The site on this type II toxin-antitoxin system RelE/ParE family toxin poses a problem of mixed chemistry. Helices bearing leucines and other nonpolar side chains lie near a loop rich in charged and polar residues, and a binder must cover the first surface without stranding the polar groups of the second. The binder here is a 115-residue nanobody (VHH). All structures and outcomes described are computed predictions that have not been verified by measurement.

Target sequence: MSVFKTKLFHDWQKKEDIPDKSLCSAIDEMSRGLIDANLGGGLVKKRIARPGAGKSSGFRTLLATNKNDKWFFVYGFAKNDRDNIENQEIQALKKLAAVLLGMDVIAINKLLADKELKEICKYEK

Starting nanobody: QVQLQESGGGLVQPGGSLRLSCAASGSSISHGIVGWYRQPPGKQREWVATIIPLGVPAYADSVKGRFAISRDNAKNTVYLQMNDLKPEDTAVYYCNALQVGRRSWGQGTQVTVSS

Computed backbone of the complex, before any changes:
């Protein structure tokens, strides 16, 4: 199982001070079927808790996934963020999901080398 | 915080072309979600095009095939190439950037398509 994050997501994650551990816990939940919404086109939504702030705060994340061995975090926002993503931007993210999920290993490795992607949650399988 | 400035608007005849620029300062928009919107005279602002990470574009049906959105990361700028312009493309064009959980708007640039 391979888990990645885009540069856009990473920059947001860094600003919000979200550890990779929280993302990897969300992946474990989603692999067991705990997805908050299926947006179509391989795009899914998952809540994650804000570290140290309790259950009342949280973040929303959007992922591209085949719900099996490929998981890409592509966008994130806080629960009460009034500058939320719009429907047309979600449609564009579905096109990104198709691109990401259609890539072979050579293409993924190029994006990793270019720092357009970063791999996380590397577990022994 | 990112600040956006549109440019490249003007008066053009039907069938003509313009290239709009959305120049960013304050932070990089190279990996953000950047969109173009327009407000025709007396009408509500409407979505035109969006470019997201990896250069993936999306377009409104009314401009598909005539407009092309692109990004030059070295110049921290997003472009809208507008071809085969029609009178109904007359509007103030705005860019916005959505990144790090925050949306920023530019001031707008006027495009007028008239015989």
């Amino acid at each position: 199982m391979s888990v990645f994050k885009t540069k856009l997501f990473h920059d947001w994650q860094k600003k919000e001070d979200i550890p990779d551990k929280s993302l990897c816990s969300a992946i474990d939940e989603m692999s067991r079927g705990l997805i908050d919404a299926n947006l179509g086109g391989g795009l899914v939504k998952k809540r994650i808790a804000r570290p140290g702030a309790g259950k009342s705060s949280g973040f929303r994340t959007l992922l591209a996934t085949n719900k099996n061995d490929k998981w890409f975090f592509v966008y994130g926002f806080a629960k009460n963020d009034r500058d939320n993503i719009e429907n047309q931007e979600i449609q564009a993210l579905k096109k990104l999901a198709a691109v990401l999920l259609g890539m072979d290993v050579i293409a993924i490795n190029k994006l990793l080398a270019d720092k357009e992607l970063k791999e996380i949650c590397k577990y022994e399988k | 915080q990112v600040q956006l400035q549109e440019s490249g608007g003007g008066l053009v005849q039907p069938g003509g072309s313009l290239r709009l620029s959305c120049a960013a300062s304050g932070s990089s928009i190279s990996h953000g979600i950047v969109g173009w919107y327009r407000q025709p005279p007396g009408k509500q602002r409407e979505w035109v095009a969006t470019i997201i990470p990896l250069g993936v574009p999306a377009y409104a049906d009314s401009v598909k095939g005539r407009f092309a959105i692109s990004r030059d990361n070295a110049k921290n700028t997003v472009y809208l190439q507008m071809n085969d312009l029609k009178p109904e493309d007359t509007a103030v064009y705005y860019c916005n950037a959505l990144q790090v959980g925050r949306r920023s708007w530019g001031q707008g640039t006027q495009v007028t398509v008239s015989s």

Numbering is sequential along each chain and follows no antibody scheme. Substitutions are always in the nanobody. Each candidate is made from, and compared with, the baseline, which is the best design up to that point.

In the starting design, CDR2 lies along the target helix bearing A92, L93, K95 and L96. CDR1 meets target K7, L8, Y75 and E89, and CDR3 stretches from target K15 to the loop around target D83. Framework residues Y37 and W47 rest against target Q88.

G32→F in CDR1, together with V100→A in CDR3, is expected to reduce affinity sharply. G32 only grazes target L8, and the phenylalanine finds no lasting partner. V100 packs against target K15 and hydrogen-bonds to it through the backbone, whereas alanine gives up both interactions and touches target W12. Nanobody H31 also loses its hydrogen bond to target E116. Either substitution could be responsible, and neither is kept.

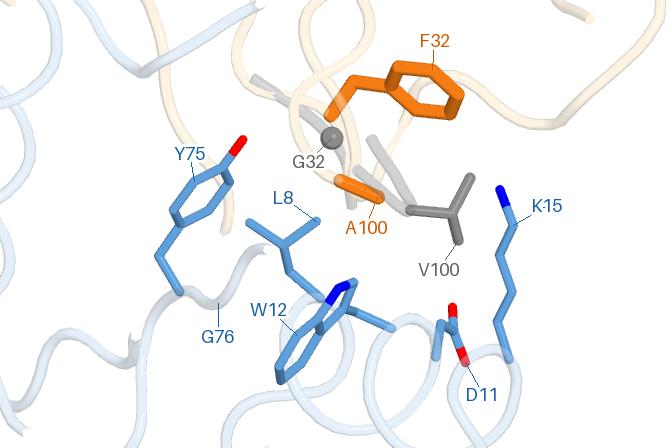
G32→F and V100→A beside target L8, W12, K15 and Y75, with old side chains in gray, new ones in orange and target residues in blue. In every panel, a dashed line is a polar contact in that particular model; the discussion ignores those that don't recur across predictions.

With L98→F and V100→M, both in CDR3, predicted binding is weaker. F98 retains the leucine's contacts with target Y75 and I85 and adds target D83 and N84. M100 spreads over target D11, W12 and K15, and both new residues make backbone hydrogen bonds to target Y75. Nanobody A58 leaves target A92, but the contacts otherwise offer little explanation for the decline. The baseline stands.

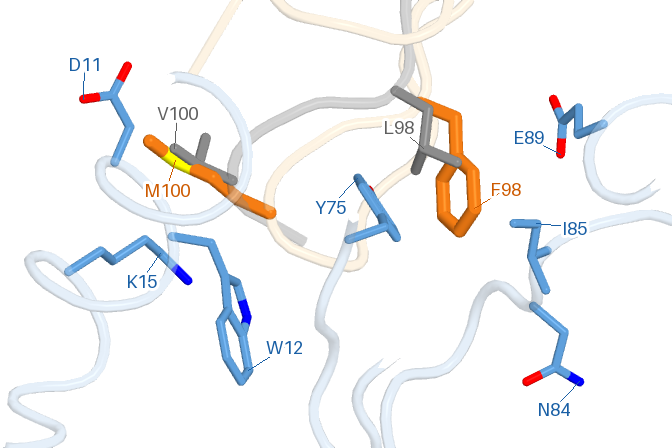
L98→F and V100→M with target D11, W12, K15, Y75, N84 and I85.

L98→Q alone is predicted to diminish binding greatly. The model no longer places the nanobody with confidence, so no new contacts can be described. Leucine lies against the ring of target Y75 and the side chain of target I85. Glutamine is similar in size but ends in a polar amide, which suggests that this spot needs nonpolar surface.

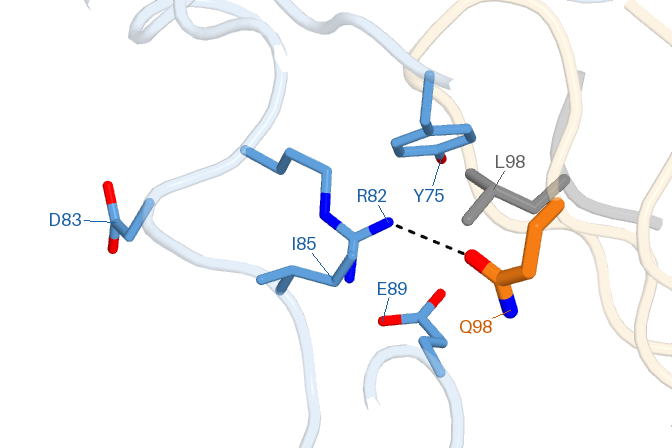
L98→Q with target Y75, D83, I85 and E89.

The candidate combining L54→F in CDR2 and R102→K in CDR3 is far inferior by the score. L54 sits among target L96, L100, L111 and E116; phenylalanine keeps these neighbors and adds target M103. K102 makes a backbone hydrogen bond to target Y75, where arginine merely brushed target D83. However, the nanobody shifts, I33 parts from target Y75 and E89, and Y37 loses its hydrogen bond to target Q88. The larger ring may force this movement, although the lysine could also contribute.

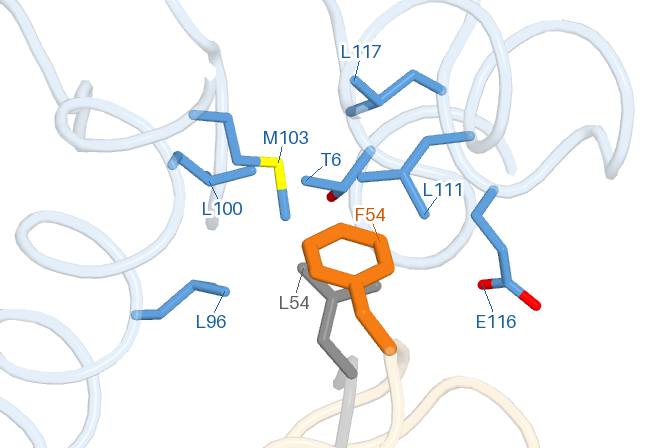
L54→F among target L96, L100, M103, L111 and E116.

For I33→M in CDR1 with G101→P in CDR3, predicted binding is much weaker, and no reliable arrangement of the complex emerges. In the baseline, I33 packs on target L8, Y75 and E89, while G101 makes only glancing contact with target W12, D81 and D83. Methionine replaces a branched side chain with a flexible one, and proline restricts the backbone and removes its amide hydrogen. Either could unsettle the fit.

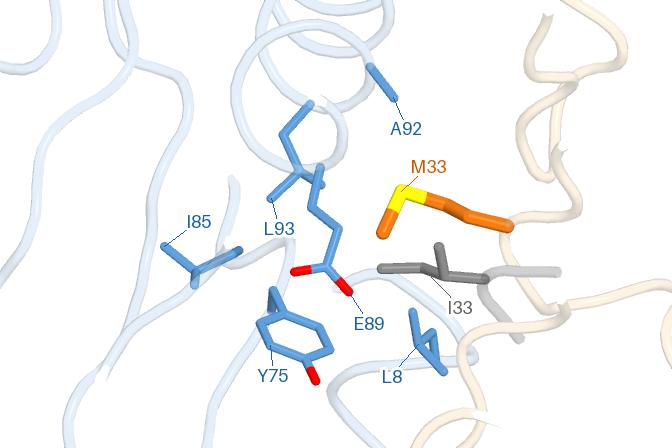
I33→M with target L8, Y75, E89 and L93.

On its own, L54→R is expected to reduce affinity severely, leaving the nanobody's position uncertain. Target E116 might seem a natural partner for arginine, but the other neighbors of L54 are target L96, L100 and L111. The likely cost is that of putting a charge into a leucine cluster.

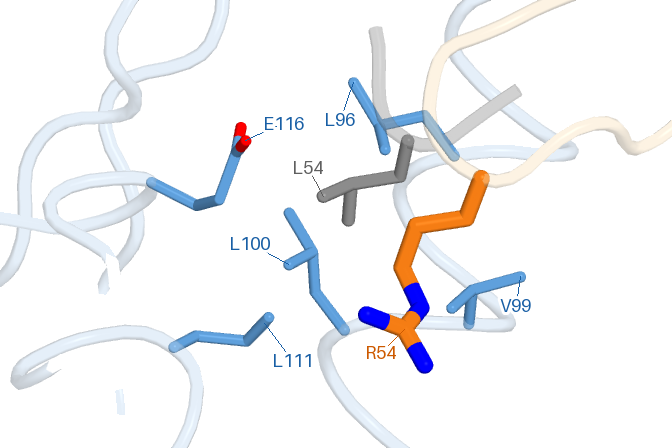
L54→R with target L96, V99, L100, L111 and E116.

Pairing I33→R with L98→N is predicted to diminish binding substantially, and the model cannot settle on a binding mode. Both original residues pack on target Y75, so the pair replaces two aliphatic partners of that ring with charged or polar groups. This agrees with the result for L98→Q, though the separate effect of R33 is unknown.

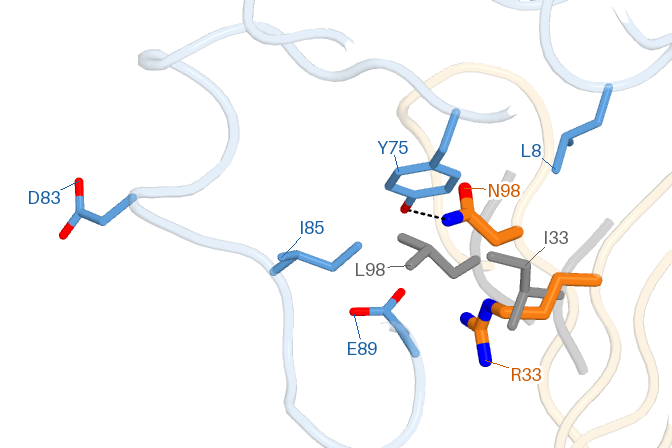
I33→R and L98→N with target L8, Y75, I85 and E89.

Predicted binding falls steeply with V56→Q in CDR2. Valine rests on target K95 and L96, whereas glutamine holds no persistent contact. The interface also rearranges: nanobody I33 leaves target L8, Y75 and E89 for target L93. A compact nonpolar residue at position 56 therefore appears to help seat the whole nanobody on the helix.

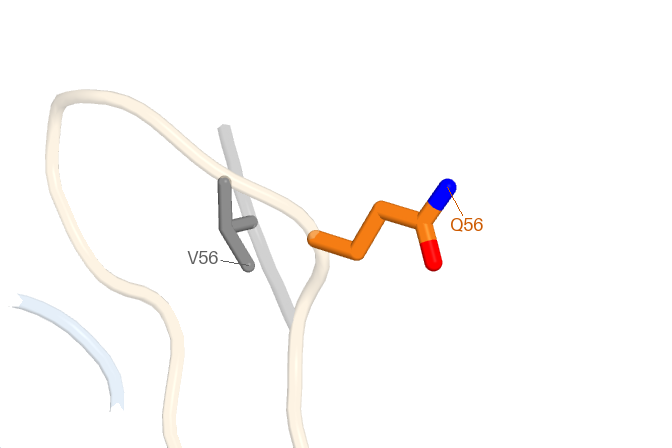
V56→Q, with the old nanobody laid onto the new pose and no target residue near enough to be drawn.

V100→R with R103→Y, both in CDR3, is expected to reduce affinity markedly and yields no trustworthy model of the complex. In the baseline, R103 forms a salt bridge with target E89, hydrogen-bonds to target D83 and the backbone of target N84, and packs on target E86. Tyrosine cannot supply the positive charge suited to this acidic region, and R100 would bring a like charge toward target K15. The two possible costs cannot be separated.

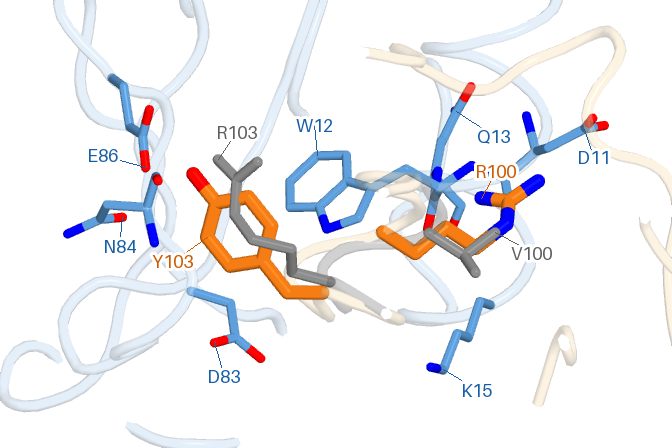
V100→R and R103→Y, with the variant laid onto the earlier design's pose, beside target D11, K15, D83, N84 and E86.

A candidate carrying I33→G and G101→R scores as greatly inferior, with its placement unresolved. Glycine removes the side chain that covers target L8, Y75 and E89. Arginine adds bulk near target W12 and D81, where the loop may depend on glycine's small size or flexibility. The starting design remains the baseline.

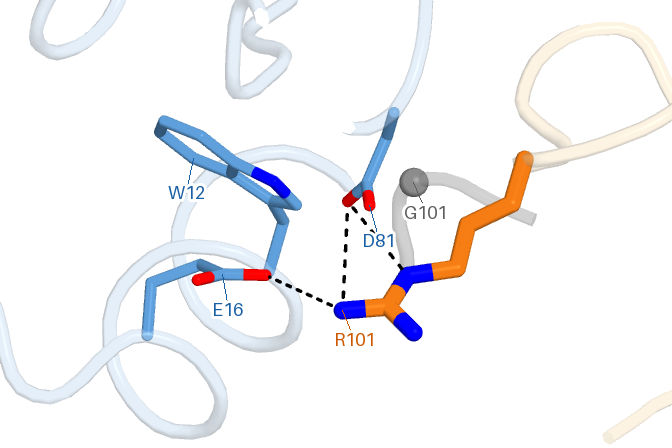
G101→R with target W12, E16 and D81.

P57→A in CDR2 is predicted to boost binding. Proline and alanine alike make only marginal contact with target K95. Elsewhere, nanobody Y37 gains a hydrogen bond to target E89, and L54 loses contact with target L100. Direct contacts at position 57 do not explain the gain; removing the proline ring may let the neighboring backbone settle more favorably. This candidate becomes the baseline.

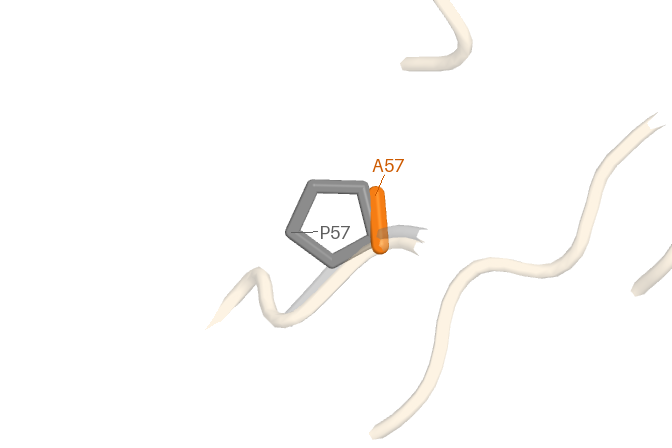
P57→A, with no target residue close enough to be drawn.

Introducing I52→K into CDR2 makes predicted binding far weaker, and the model loses confidence in where the nanobody sits. Isoleucine covers target A92, L93 and L96, a wholly nonpolar stretch of helix. Lysine would probably have to bury its charge there without a partner. I52 stays.

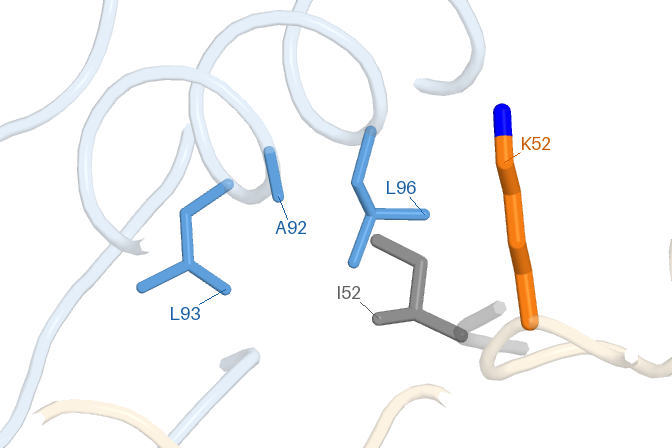
I52→K with target A92, L93 and L96.

Together, P53→S and A58→S in CDR2 are expected to enhance affinity. The contact at position 53 moves from target L8 to L96, and that at position 58 from target A92 to K95. Neither serine registers a hydrogen bond to the target, so the benefit may lie in how CDR2 fits along the helix. Credit cannot be assigned to either alone, and both enter the baseline.

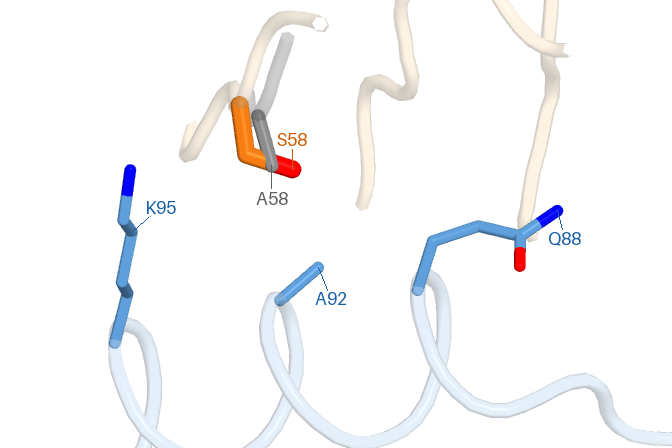
A58→S with target Q88, A92 and K95.

The combination of I52→F and V100→I is inferior by the score. F52 keeps target A92 and L93 but loses target L96, as does the adjacent nanobody S53. I100 packs on target K15 but lacks the valine's backbone hydrogen bond to it and its contact with target D11. Nanobody Y37 also loses its hydrogen bond to target Q88. Both substitutions stay nonpolar, so shape is the more plausible difficulty. Neither is retained.

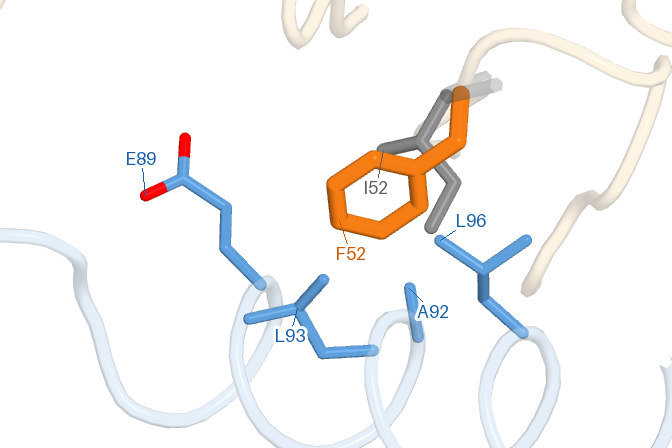
I52→F with target E89, A92, L93 and L96.

I33→L with I52→S is predicted to diminish binding strongly, and the complex is too uncertain to yield contacts. Serine would offer little cover for target A92, L93 and L96, and leucine changes the branching against target Y75. The loss at position 52 could suffice, so this does not show that L33 is harmful by itself.

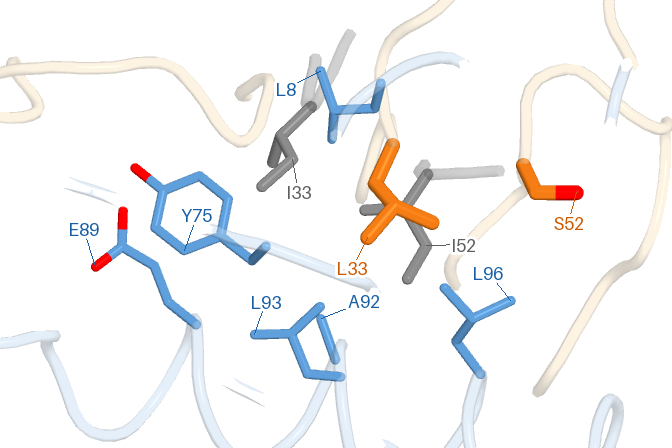
I33→L and I52→S with target L8, Y75, A92, L93 and L96.

With H31→K in CDR1 and I52→V, predicted binding is stronger. H31 packs on target K7 and hydrogen-bonds to target E116; lysine instead lies against target D11, whose charge complements it, though no salt bridge appears. Valine preserves the contacts with target A92, L93 and L96. Nanobody T50, S53 and V56 gain target A92, T6 and V99, respectively, while I33 loses target L8, Y37 its hydrogen bond to target E86, and V100 its contact with target D11. The smaller valine may let CDR2 sit closer, but its effect is not isolated. Both substitutions are carried forward.

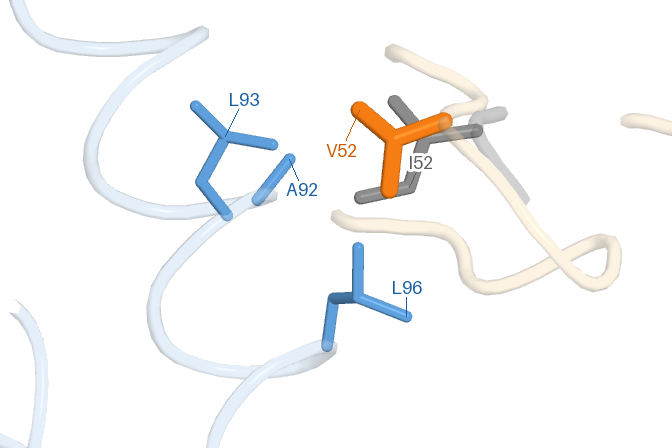
I52→V with target A92, L93 and L96.

S58→L in CDR2 with R102→G in CDR3 is expected to reduce affinity. Leucine keeps target A92 but trades target K95 for Q91. Glycine removes a close approach of like charges between R102 and target R82, but also the packing between them, and only skims target D83. Nanobody G101 loses its backbone-to-backbone hydrogen bonds with target R82 and D83. That loss may outweigh any electrostatic relief, although L58 could share the cost. The baseline is unchanged.

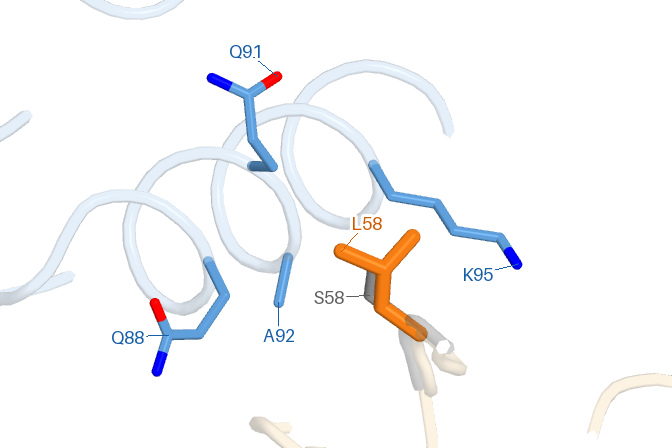
S58→L with target Q88, Q91, A92 and K95.

The best design overall therefore carries H31→K, I52→V, P53→S, P57→A and A58→S. Its predicted binding is much stronger than that of the starting nanobody, and its interface is modelled with confidence.

Final nanobody: QVQLQESGGGLVQPGGSLRLSCAASGSSISKGIVGWYRQPPGKQREWVATIVSLGVASYADSVKGRFAISRDNAKNTVYLQMNDLKPEDTAVYYCNALQVGRRSWGQGTQVTVSS

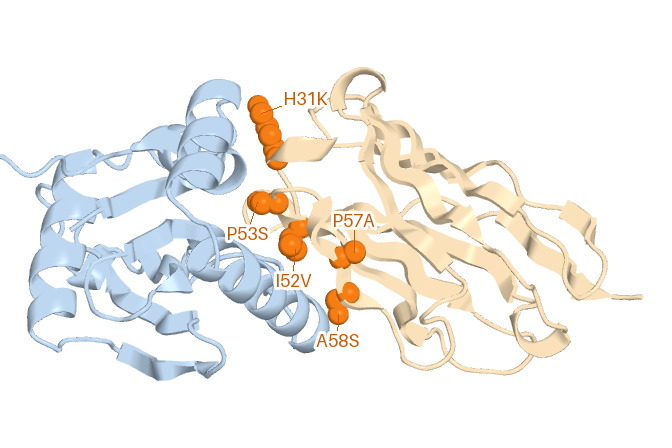
The whole final complex, with the target in pale blue, the nanobody in pale orange and side chains that differ from the start as orange spheres.

Against this target, the predictions favor aliphatic side chains of modest size on the nonpolar surfaces: V52 on target A92, L93 and L96; L54 among target L96, L100 and L111; V56 on target K95, L96 and V99; and L98 on target I85. Single charged or polar replacements at each of these positions are strongly disfavored. I33 on target Y75 and E89 and V100 on target W12 and K15 also seem worth keeping, though they are varied only in pairs. Around these anchors, the predictions favor alanine over proline at position 57, serines at 53 and 58 taken together, and K31 in combination with V52.

At the target's polar loop, the favored design pairs the backbone of G101 with target R82 and D83, and uses the positive charge of R103 to bridge target E86 and E89. Framework Y37 and W47 hold target Q88. The predictions argue against putting polar groups on the nonpolar patches and give no support to aromatic enlargement at positions 52, 54 or 98. They also caution against judging a substitution by its own new contacts, since these can accompany losses elsewhere in the interface.